Designing an antibody Fv against an Alicyclobacillus glutaredoxin family protein

A loop cysteine, the first in a Cys-x-x-Cys motif, marks the site on the target, a glutaredoxin family protein from Alicyclobacillus. Each effect reported here is computed from a predicted structure, and nothing is measured.

Target sequence: MSSNPRVVVYSSPTCSDCNAGKKFLTEHNIDYVDHDVSQQSEADALKKLTGKSIVPTFVINDKILYGFAASREEIEGLLLKSRS

Starting design: VH: DVQLQESGPSLVKPSQTLSLTCSVTGDSVTSDVWSWIRKFPGNRLEYMGFVAPGGSKYYNPSLKSRISITRDTSKNQYYLDLNSVTTEDTATYYCANEPDSYWGQGTLVTVSA VL: DIVLTQSPATLSVTPGNSVSLSCRASQSVLDHLHWYQQKSHESPRLLIKYASELQSGIPSRFSGSGSGTDFTLSINSVETEDFGMYFCQQIFHAPPTFGGGTKLEIK

Structure prediction before any mutation:
């Protein structure tokens, strides 16, 4: 049974910070669910969840983090700390 | 109606911490997104960061190592701390709520030796 | 970062005439573009949210249009109270950014 964290990313295809975040996840072999908020239903869902439609938004377990560059250190702590 | 009011020093010396308070009436600091924005001389606006209802925070990466936004629910206030200021941090500082975008009056903070 | 380019930088107009202000984003921000007015010695006031939604309490002579990268704020029959600075803002791609502003002044 995996105890891996649940990772959800709300993103847009043309968003460079979003793509950097997804590349980080892929390079560390972290599974994630991607929601493309260029589709209106996904943008509406993100607004309902957080009060904003800002991308990227990461949901890691139940923690919401905004921006990959802005949240990188915390994301690393949540996803990589078991390495030690 | 939601009203926001900034308070704090108007003059801060370089290398010190700029600390501002936003007092909120008409809404709770835990029920909305509360942000800090500054306007430099020459009309350039910069989005500094926010705190969301659940307590999650966002800081502009240009400020990340220096900025902290906190709140005190018993006083219905939220705060800006900006460390290690330089003269380039001279600006008018605004607190604001979202989504309705009510803004405080703004407070000019000058960073000068 | 998303660069928002506003044009013109200064727009001189006789009251009663209509104007359009431009904001162009360096990448698509969908409809997540907001317009603010700021008069001298006042705080910014939200006029239009999500490209075209008129904020409550704002006169109907203000309107917004556009999507993606090209956005327009229109003021039909400018009144003397409308003179001041106008800024666009995106809060879609982190970090949120503002345009450089358009000054609307009396001709």
């Amino acid at each position: 049974m995996s105890s891996n964290p649940r990772v959800v990313v709300y993103s847009s295809p043309t968003c460079s910070d979003c793509n950097a975040g997804k590349k980080f996840l892929t390079e560390h072999n972290i599974d994630y669910v991607d929601h493309d908020v260029s589709q209106q239903s996904e943008a509406d869902a993100l607004k309902k969840l957080t009060g904003k439609s800002i991308v990227p938004t990461f949901v890691i377990n139940d923690k919401i983090l905004y921006g990959f560059a802005a949240s990188r250190e915390e994301i690393e702590g949540l996803l990589l700390k078991s390495r030690s | 109606d939601v009203q926001l009011q900034e308070s704090g020093p108007s003059l801060v010396k370089p290398s010190q911490t700029l600390s501002l308070t936003c007092s909120v009436t008409g809404d709770s600091v835990t029920s909305d997104v509360w942000s800090w924005i500054r306007k430099f001389p020459g009309n350039r606006l910069e989005y500094m960061g926010f705190v969301a209802p659940g307590g999650s925070k966002y800081y502009n990466p240009s400020l990340k190592s220096r900025i902290s936004i906190t709140r005190d629910t018993s006083k219905n206030q939220y705060y800006l701390d900006l460390n290690s200021v330089t003269t380039e941090d001279t600006a008018t500082y605004y607190c604001a709520n979202e989504p309705d975008s009510y803004w405080g009056q703004g407070t000019l903070v000058t960073v000068s030796a | 970062d998303i660069v928002l380019t506003q044009s013109p930088a200064t727009l001189s107009v006789t009251p009663g005439n209509s104007v359009s202000l431009s904001c162009r984003a360096s990448q698509s921000v969908l409809d997540h573009l907001h317009w603010y007015q700021q008069k001298s010695h006042e705080s910014p006031r939200l006029l239009i949210k999500y490209a075209s939604e008129l904020q409550s309490g704002i006169p109907s002579r203000f309107s917004g249009s556009g999507s993606g990268t090209d956005f327009t704020l229109s003021i039909n029959s400018v009144e003397t109270e409308d003179f001041g600075m106008y800024f666009c803002q995106q809060i879609f791609h982190a970090p949120p950014t503002f345009g450089g502003g358009t000054k609307l002044e009396i001709k």

Numbering is sequential along each chain. Binder residues are labelled VH or VL, and all others belong to the target. The starting design is the first lead.

Candidate 1. The VH Tyr58Ile variant is predicted to engage the target less strongly than the starting design. In CDR-H2, the tyrosine rests against target Tyr66 and Ala70, whereas the isoleucine variant cannot be placed reliably. A flat ring may suit this patch better than a branched side chain.

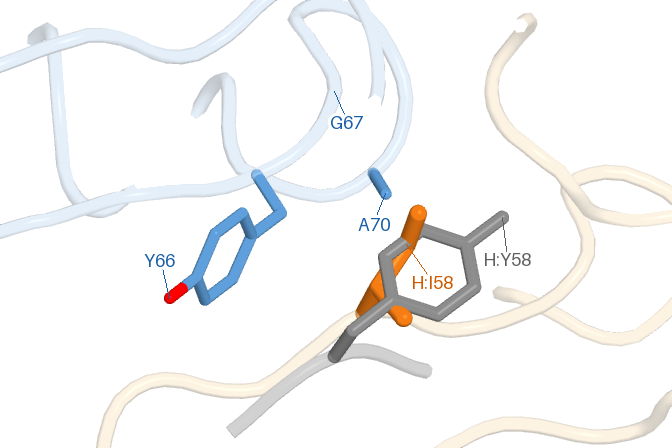
VH Tyr58Ile near target Tyr66, Gly67 and Ala70, with the old side chain gray, the new one orange and target residues blue. Here and below, any dashes link polar atoms that lie close in one sampled model; the text goes by what most predictions agree on, which may be fewer bonds.

Candidate 2. VH Ser56Tyr + VH Ser101Gly + VL His32Gly gives a computed loss in affinity. In CDR-H2, VH Ser56 hydrogen-bonds to the target Ile64 backbone and touches Tyr66. The tyrosine bonds to the Asp62 backbone instead and lies along Lys63, Ile64 and Tyr66. VH 101 has no stable contact either way, VL 32 loses its faint touch on Ser53, and VL His93 leaves Val55. No single swap can be blamed.

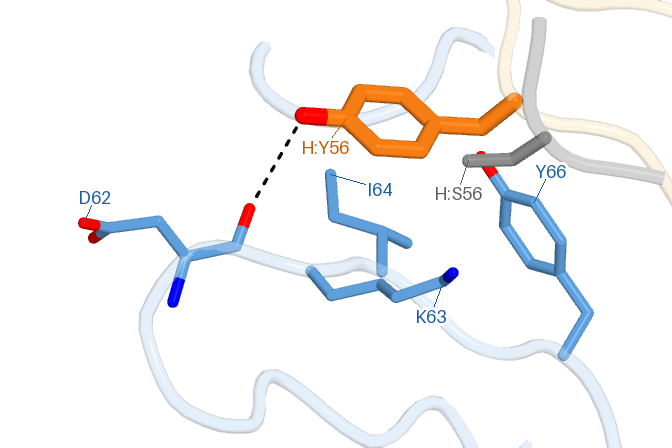
VH Ser56Tyr with target Asp62, Lys63, Ile64 and Tyr66.

Candidate 3. Against the current lead, VL Phe92Leu is predicted to make a better binder. This CDR-L3 position keeps its packing and backbone-to-backbone hydrogen bond with target Val55 but gives up Ser12 and Val37, while VL His93 loses Val55. These lost contacts do not explain the gain. The swap is carried forward.

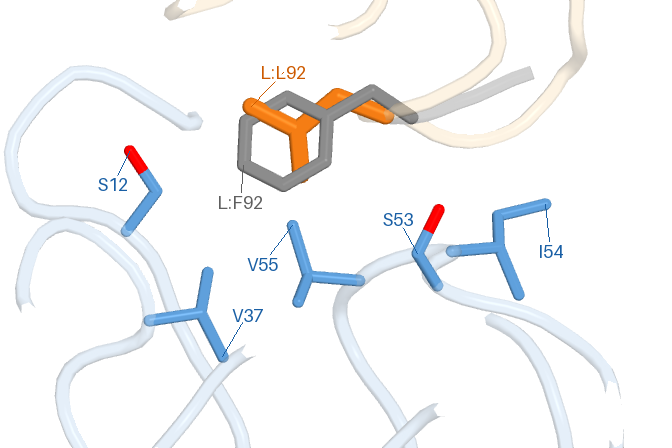
VL Phe92Leu among target Ser12, Val37, Ile54 and Val55.

Candidate 4. The VH Lys57Ile + VH Tyr58Phe + VL His32Asp variant is modelled as engaging more strongly than the current lead. VH 57 only grazes target Tyr66 before and after. Without its hydroxyl, the VH 58 ring keeps Tyr66 but releases Ala70. In CDR-L1, the lead's histidine hydrogen-bonds to Ser53, which the aspartate hardly reaches. Packing on Ile54 passes from VL Ala94 to VH Phe50. Credit cannot be divided, and all three swaps are kept.

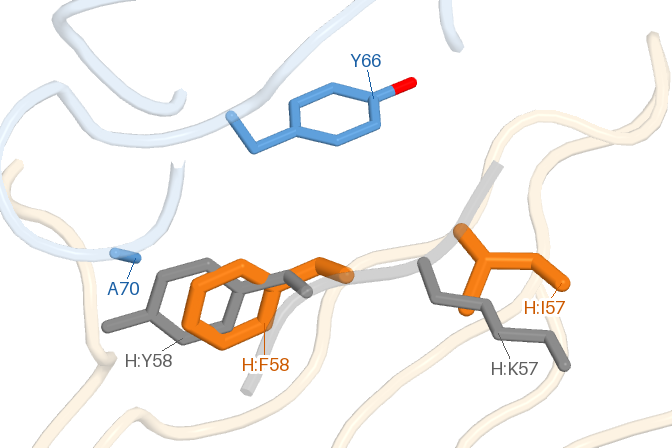
VH Tyr58Phe + VH Lys57Ile beside target Tyr66 and Ala70.

Candidate 5. VH Ile57His brings a predicted drop in affinity. Both side chains merely brush target Tyr66, so the effect is probably indirect. Other binder residues gain contacts with Ile54, Ala69 and Ala70, but VH Val33 leaves Gly51, VH Phe50 leaves Ile54, and VH Ser56 loses a hydrogen bond to Tyr66.

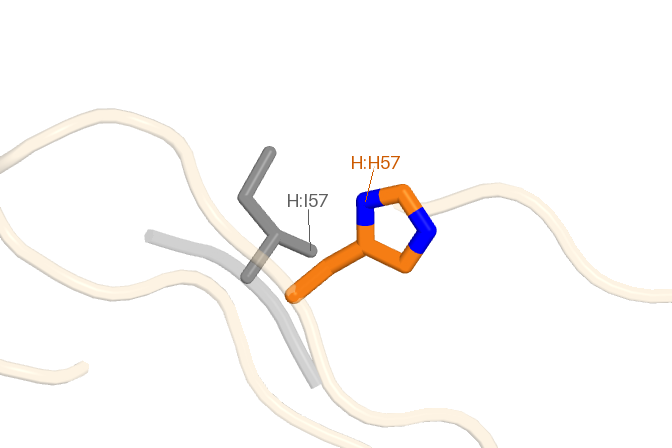
VH Ile57His, with no target residue near enough to draw.

Candidate 6. Compared with the current lead, VH Val33Leu + VH Ser56Gly + VH Phe58Trp is expected to make a far poorer binder. In the lead, the CDR-H1 valine sits against target Gly51 and Lys52, while the serine and phenylalanine both meet Tyr66. The variant has no dependable pose. Crowding by two larger side chains and removal of the serine hydroxyl are both plausible causes.

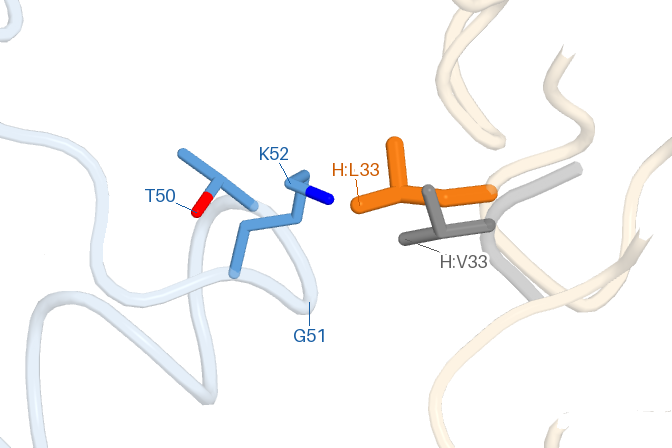
VH Val33Leu next to target Thr50, Gly51 and Lys52.

Candidate 7. The VH Ser56Asp variant is predicted to hold the target less strongly than the current lead. Aspartate still lies against target Ile64 and Tyr66 but lacks the serine's hydrogen bond to Tyr66. A carboxylate, which cannot donate such a bond, may be poorly suited to this largely nonpolar strand surface.

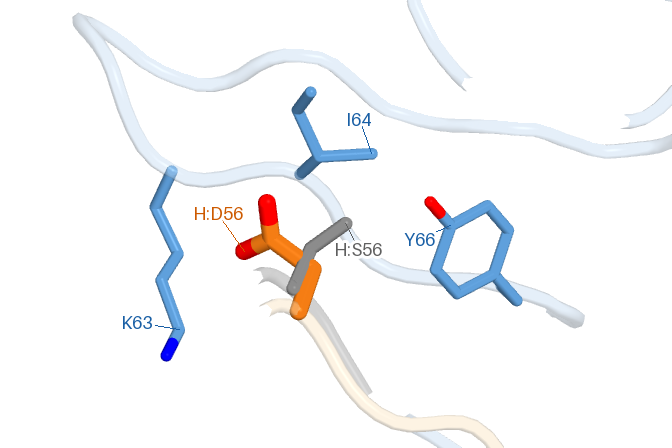
VH Ser56Asp with target Lys63, Ile64 and Tyr66.

Candidate 8. VH Phe50Tyr + VH Ala52Leu + VL Leu30Phe shows a large computed loss in affinity. In the lead's CDR-H2, VH Phe50 nestles among target Lys52, Ile54 and Tyr66, and VH Ala52 skims Thr50 and Tyr66. VL Leu30, in CDR-L1, touches Ser38. All three swaps add bulk, possibly too much, but the variant's placement is too uncertain to tell.

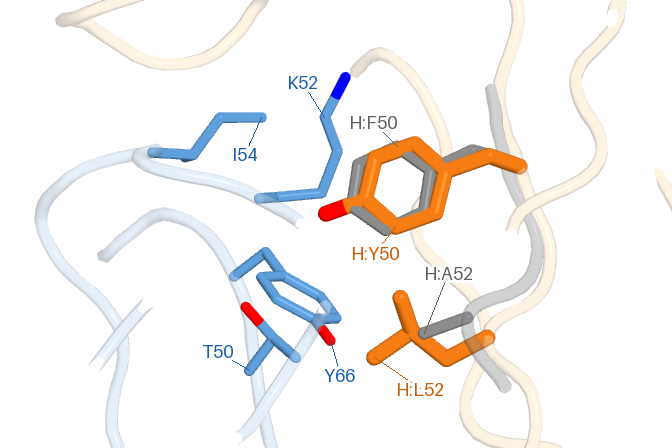
VH Phe50Tyr + VH Ala52Leu, overlaid on the earlier design's pose, with target Thr50, Lys52, Ile54 and Tyr66.

Candidate 9. VH Glu98Gln is predicted to leave a much poorer binder than the current lead. The CDR-H3 glutamate forms a salt bridge with target Lys52, while glutamine manages only a backbone hydrogen bond. VH Tyr47 also loses its bond to Lys52, and VL Tyr50 its packing on Lys47. Since the swap changes size very little, the negative charge appears to be what matters.

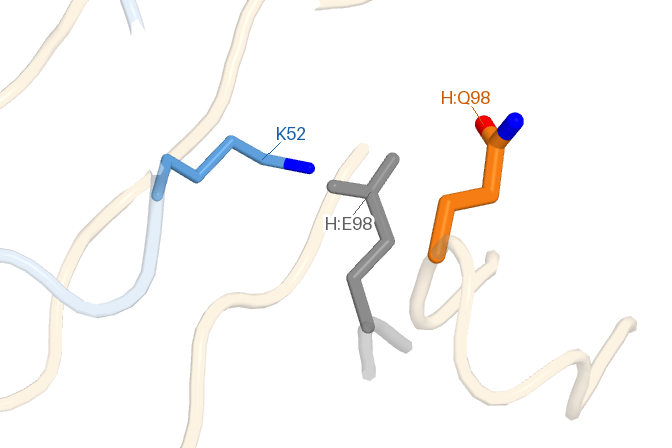
VH Glu98Gln beside target Lys52.

Candidate 10. The VH Ser56Thr variant is modelled as engaging far less strongly than the current lead. Threonine still touches target Tyr66 but loses the hydrogen bond to it and the contact with Ile64. Its extra methyl may keep the hydroxyl from taking the serine's orientation.

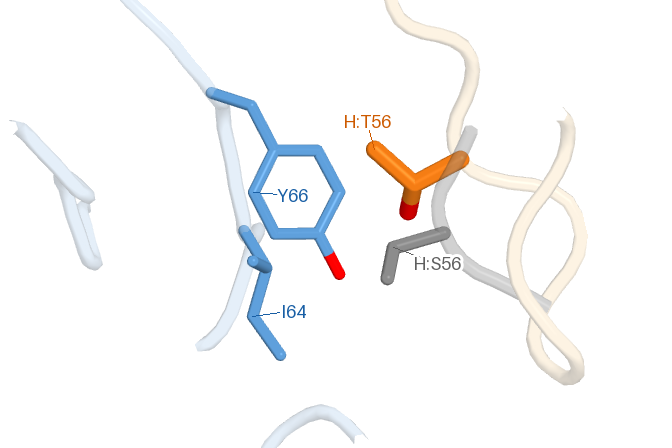
VH Ser56Thr near target Ile64 and Tyr66.

Candidate 11. VH Ser56Gly gives a large predicted fall in affinity. Glycine has no side chain to meet target Ile64 or bond to Tyr66, which it scarcely touches. New contacts from VH Ala52, VH Phe58 and VL Ala94 do not compensate. Added loop flexibility may also contribute.

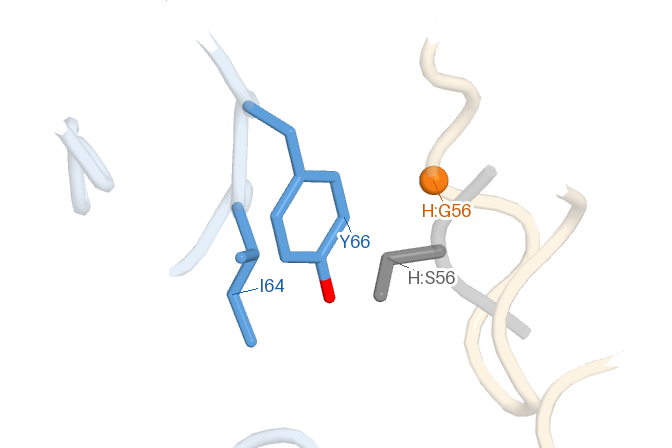
VH Ser56Gly with target Ile64 and Tyr66.

Candidate 12. Against the current lead, VH Phe50Tyr + VH Tyr59Phe + VL Ala94Phe is expected to make a far weaker binder. In the lead, VH Phe50 meets target Lys52, Ile54 and Tyr66, VH Tyr59 grazes Ala70, and VL Ala94 bonds backbone to backbone with Val55. No trustworthy pose emerges. VH Phe50Tyr is shared with candidate 8 but is not isolated in either, and a bulky ring at VL 94 could equally disrupt the fit.

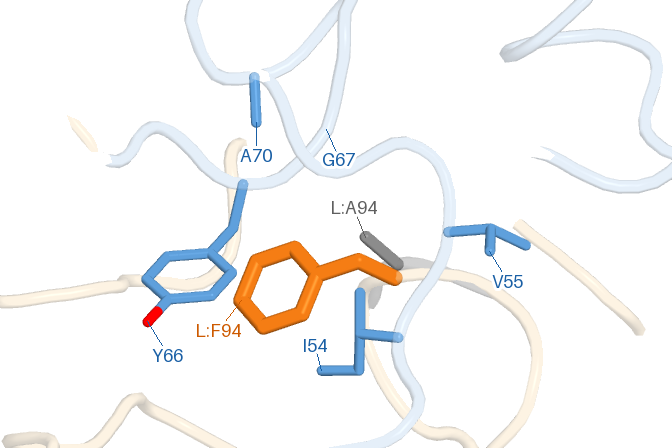
VL Ala94Phe, overlaid on the earlier design's pose, with target Ile54, Val55, Tyr66, Gly67 and Ala70.

Candidate 13. The VL Leu92Pro variant is predicted to engage less strongly than the current lead. Proline keeps the backbone bond to target Val55 but not the leucine's packing. VL Ala94 loses its own bond to Val55, and VL Pro96 comes off Ile54, suggesting that the rigid ring reshapes CDR-L3.

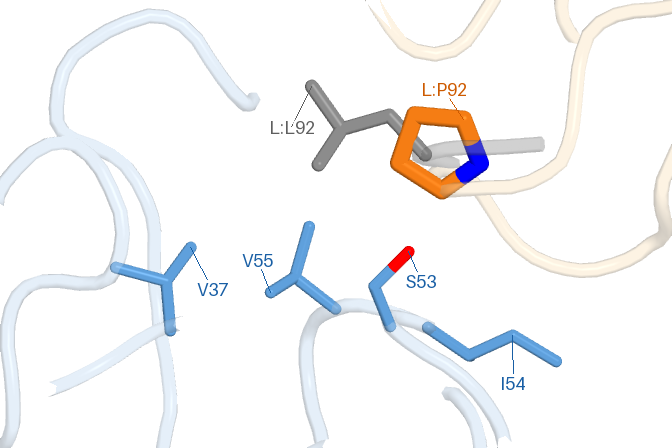
VL Leu92Pro among target Val37, Ser53, Ile54 and Val55.

Candidate 14. VL Pro96Glu yields a computed gain in affinity. This CDR-L3 position trades packing on target Ile54 for a salt bridge with Lys52, which already pairs with VH Glu98. The second carboxylate apparently outweighs losing the VL Leu30 contact with Ser38 and the VL Ala94 bond to Val55. The swap joins the lead.

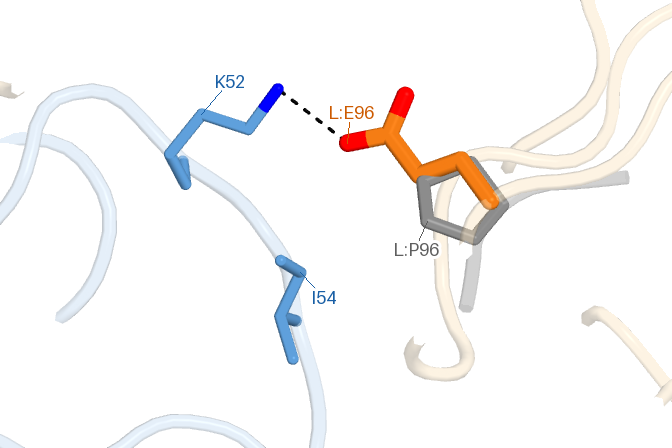
VL Pro96Glu with target Lys52 and Ile54.

Candidate 15. VH Phe50Leu + VH Phe58Tyr + VH Glu98Phe is predicted to make a much poorer binder than the current lead. The Fv adopts a different pose. VH 50 and VH 58 leave target Tyr66 and only brush Ser16, while VH 98 exchanges its Lys52 salt bridge for packing on Asp17. Losing that charge probably contributes, as in candidate 9, though the other swaps may too.

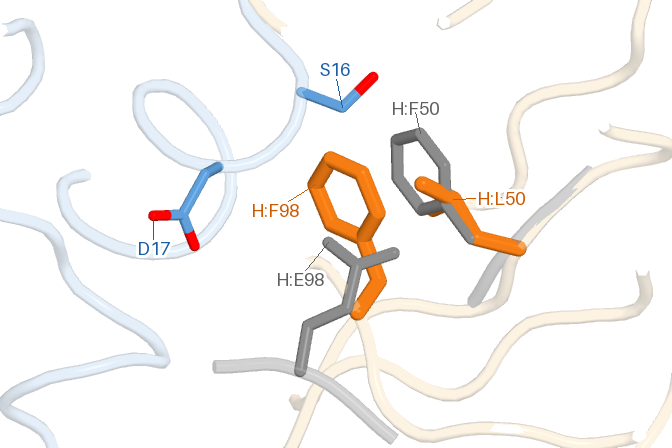
VH Phe50Leu + VH Glu98Phe near target Ser16 and Asp17, with the old binder overlaid on the new pose.

Candidate 16. The VL Leu92Lys variant is modelled as engaging about as strongly as the current lead. Lysine preserves the packing and backbone bond with target Val55, its methylenes perhaps standing in for leucine, and adds a bond to the Ser53 backbone. VL His93 gains a bond to Val55, VL Tyr50 switches from packing to hydrogen bonding with Lys47, and VL Gln27 loses its bond to the Ser16 backbone. The changes seem to cancel, and leucine stays.

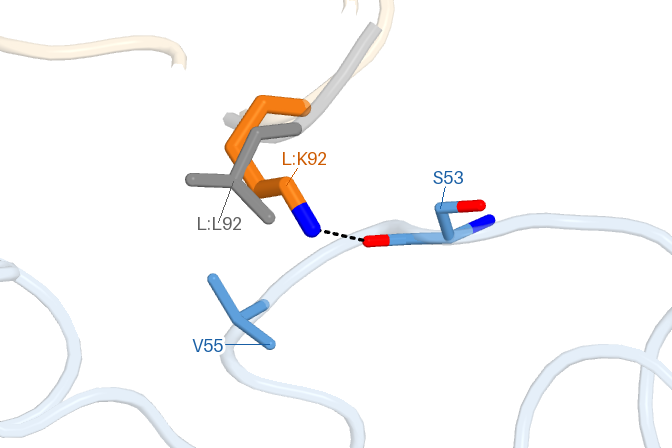
VL Leu92Lys beside target Ser53 and Val55.

The best design is candidate 14, carrying VH Lys57Ile + VH Tyr58Phe + VL His32Asp + VL Phe92Leu + VL Pro96Glu. It is predicted to bind far better than the start, with a confidently modelled interface.

Final design: VH: DVQLQESGPSLVKPSQTLSLTCSVTGDSVTSDVWSWIRKFPGNRLEYMGFVAPGGSIFYNPSLKSRISITRDTSKNQYYLDLNSVTTEDTATYYCANEPDSYWGQGTLVTVSA VL: DIVLTQSPATLSVTPGNSVSLSCRASQSVLDDLHWYQQKSHESPRLLIKYASELQSGIPSRFSGSGSGTDFTLSINSVETEDFGMYFCQQILHAPETFGGGTKLEIK

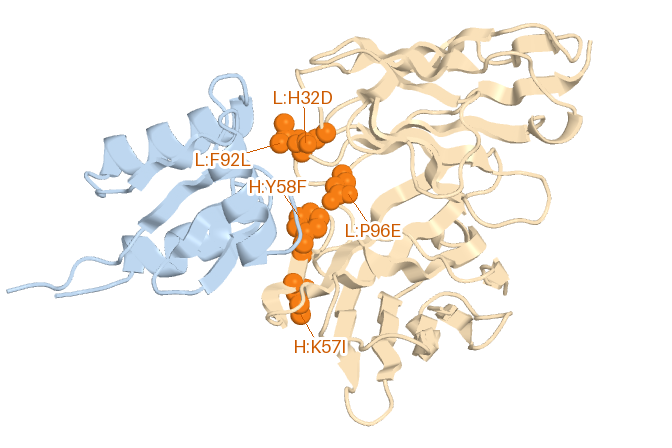
The whole final complex, with the target pale blue, the binder pale orange and side chains that differ from the start as orange spheres.

The predictions favor a binder that meets target Lys52 with glutamates at VH 98 and VL 96, supported by a hydrogen bond from VH Tyr47 and packing from VH Val33. Around target Tyr66, they favor serine at VH 56, where aspartate, threonine and glycine each fall short. Phenylalanines at VH 50 and VH 58 complete that patch, though the evidence for them comes mostly from combined swaps. At target Val55, they favor a backbone bond from VL 92 together with a side chain that packs, as leucine and lysine do. They argue against neutralizing VH 98 and against histidine at VH 57, isoleucine at VH 58 and proline at VL 92. Less certainly, they disfavor extra bulk at VH 33, VH 50, VH 52 and VL 94.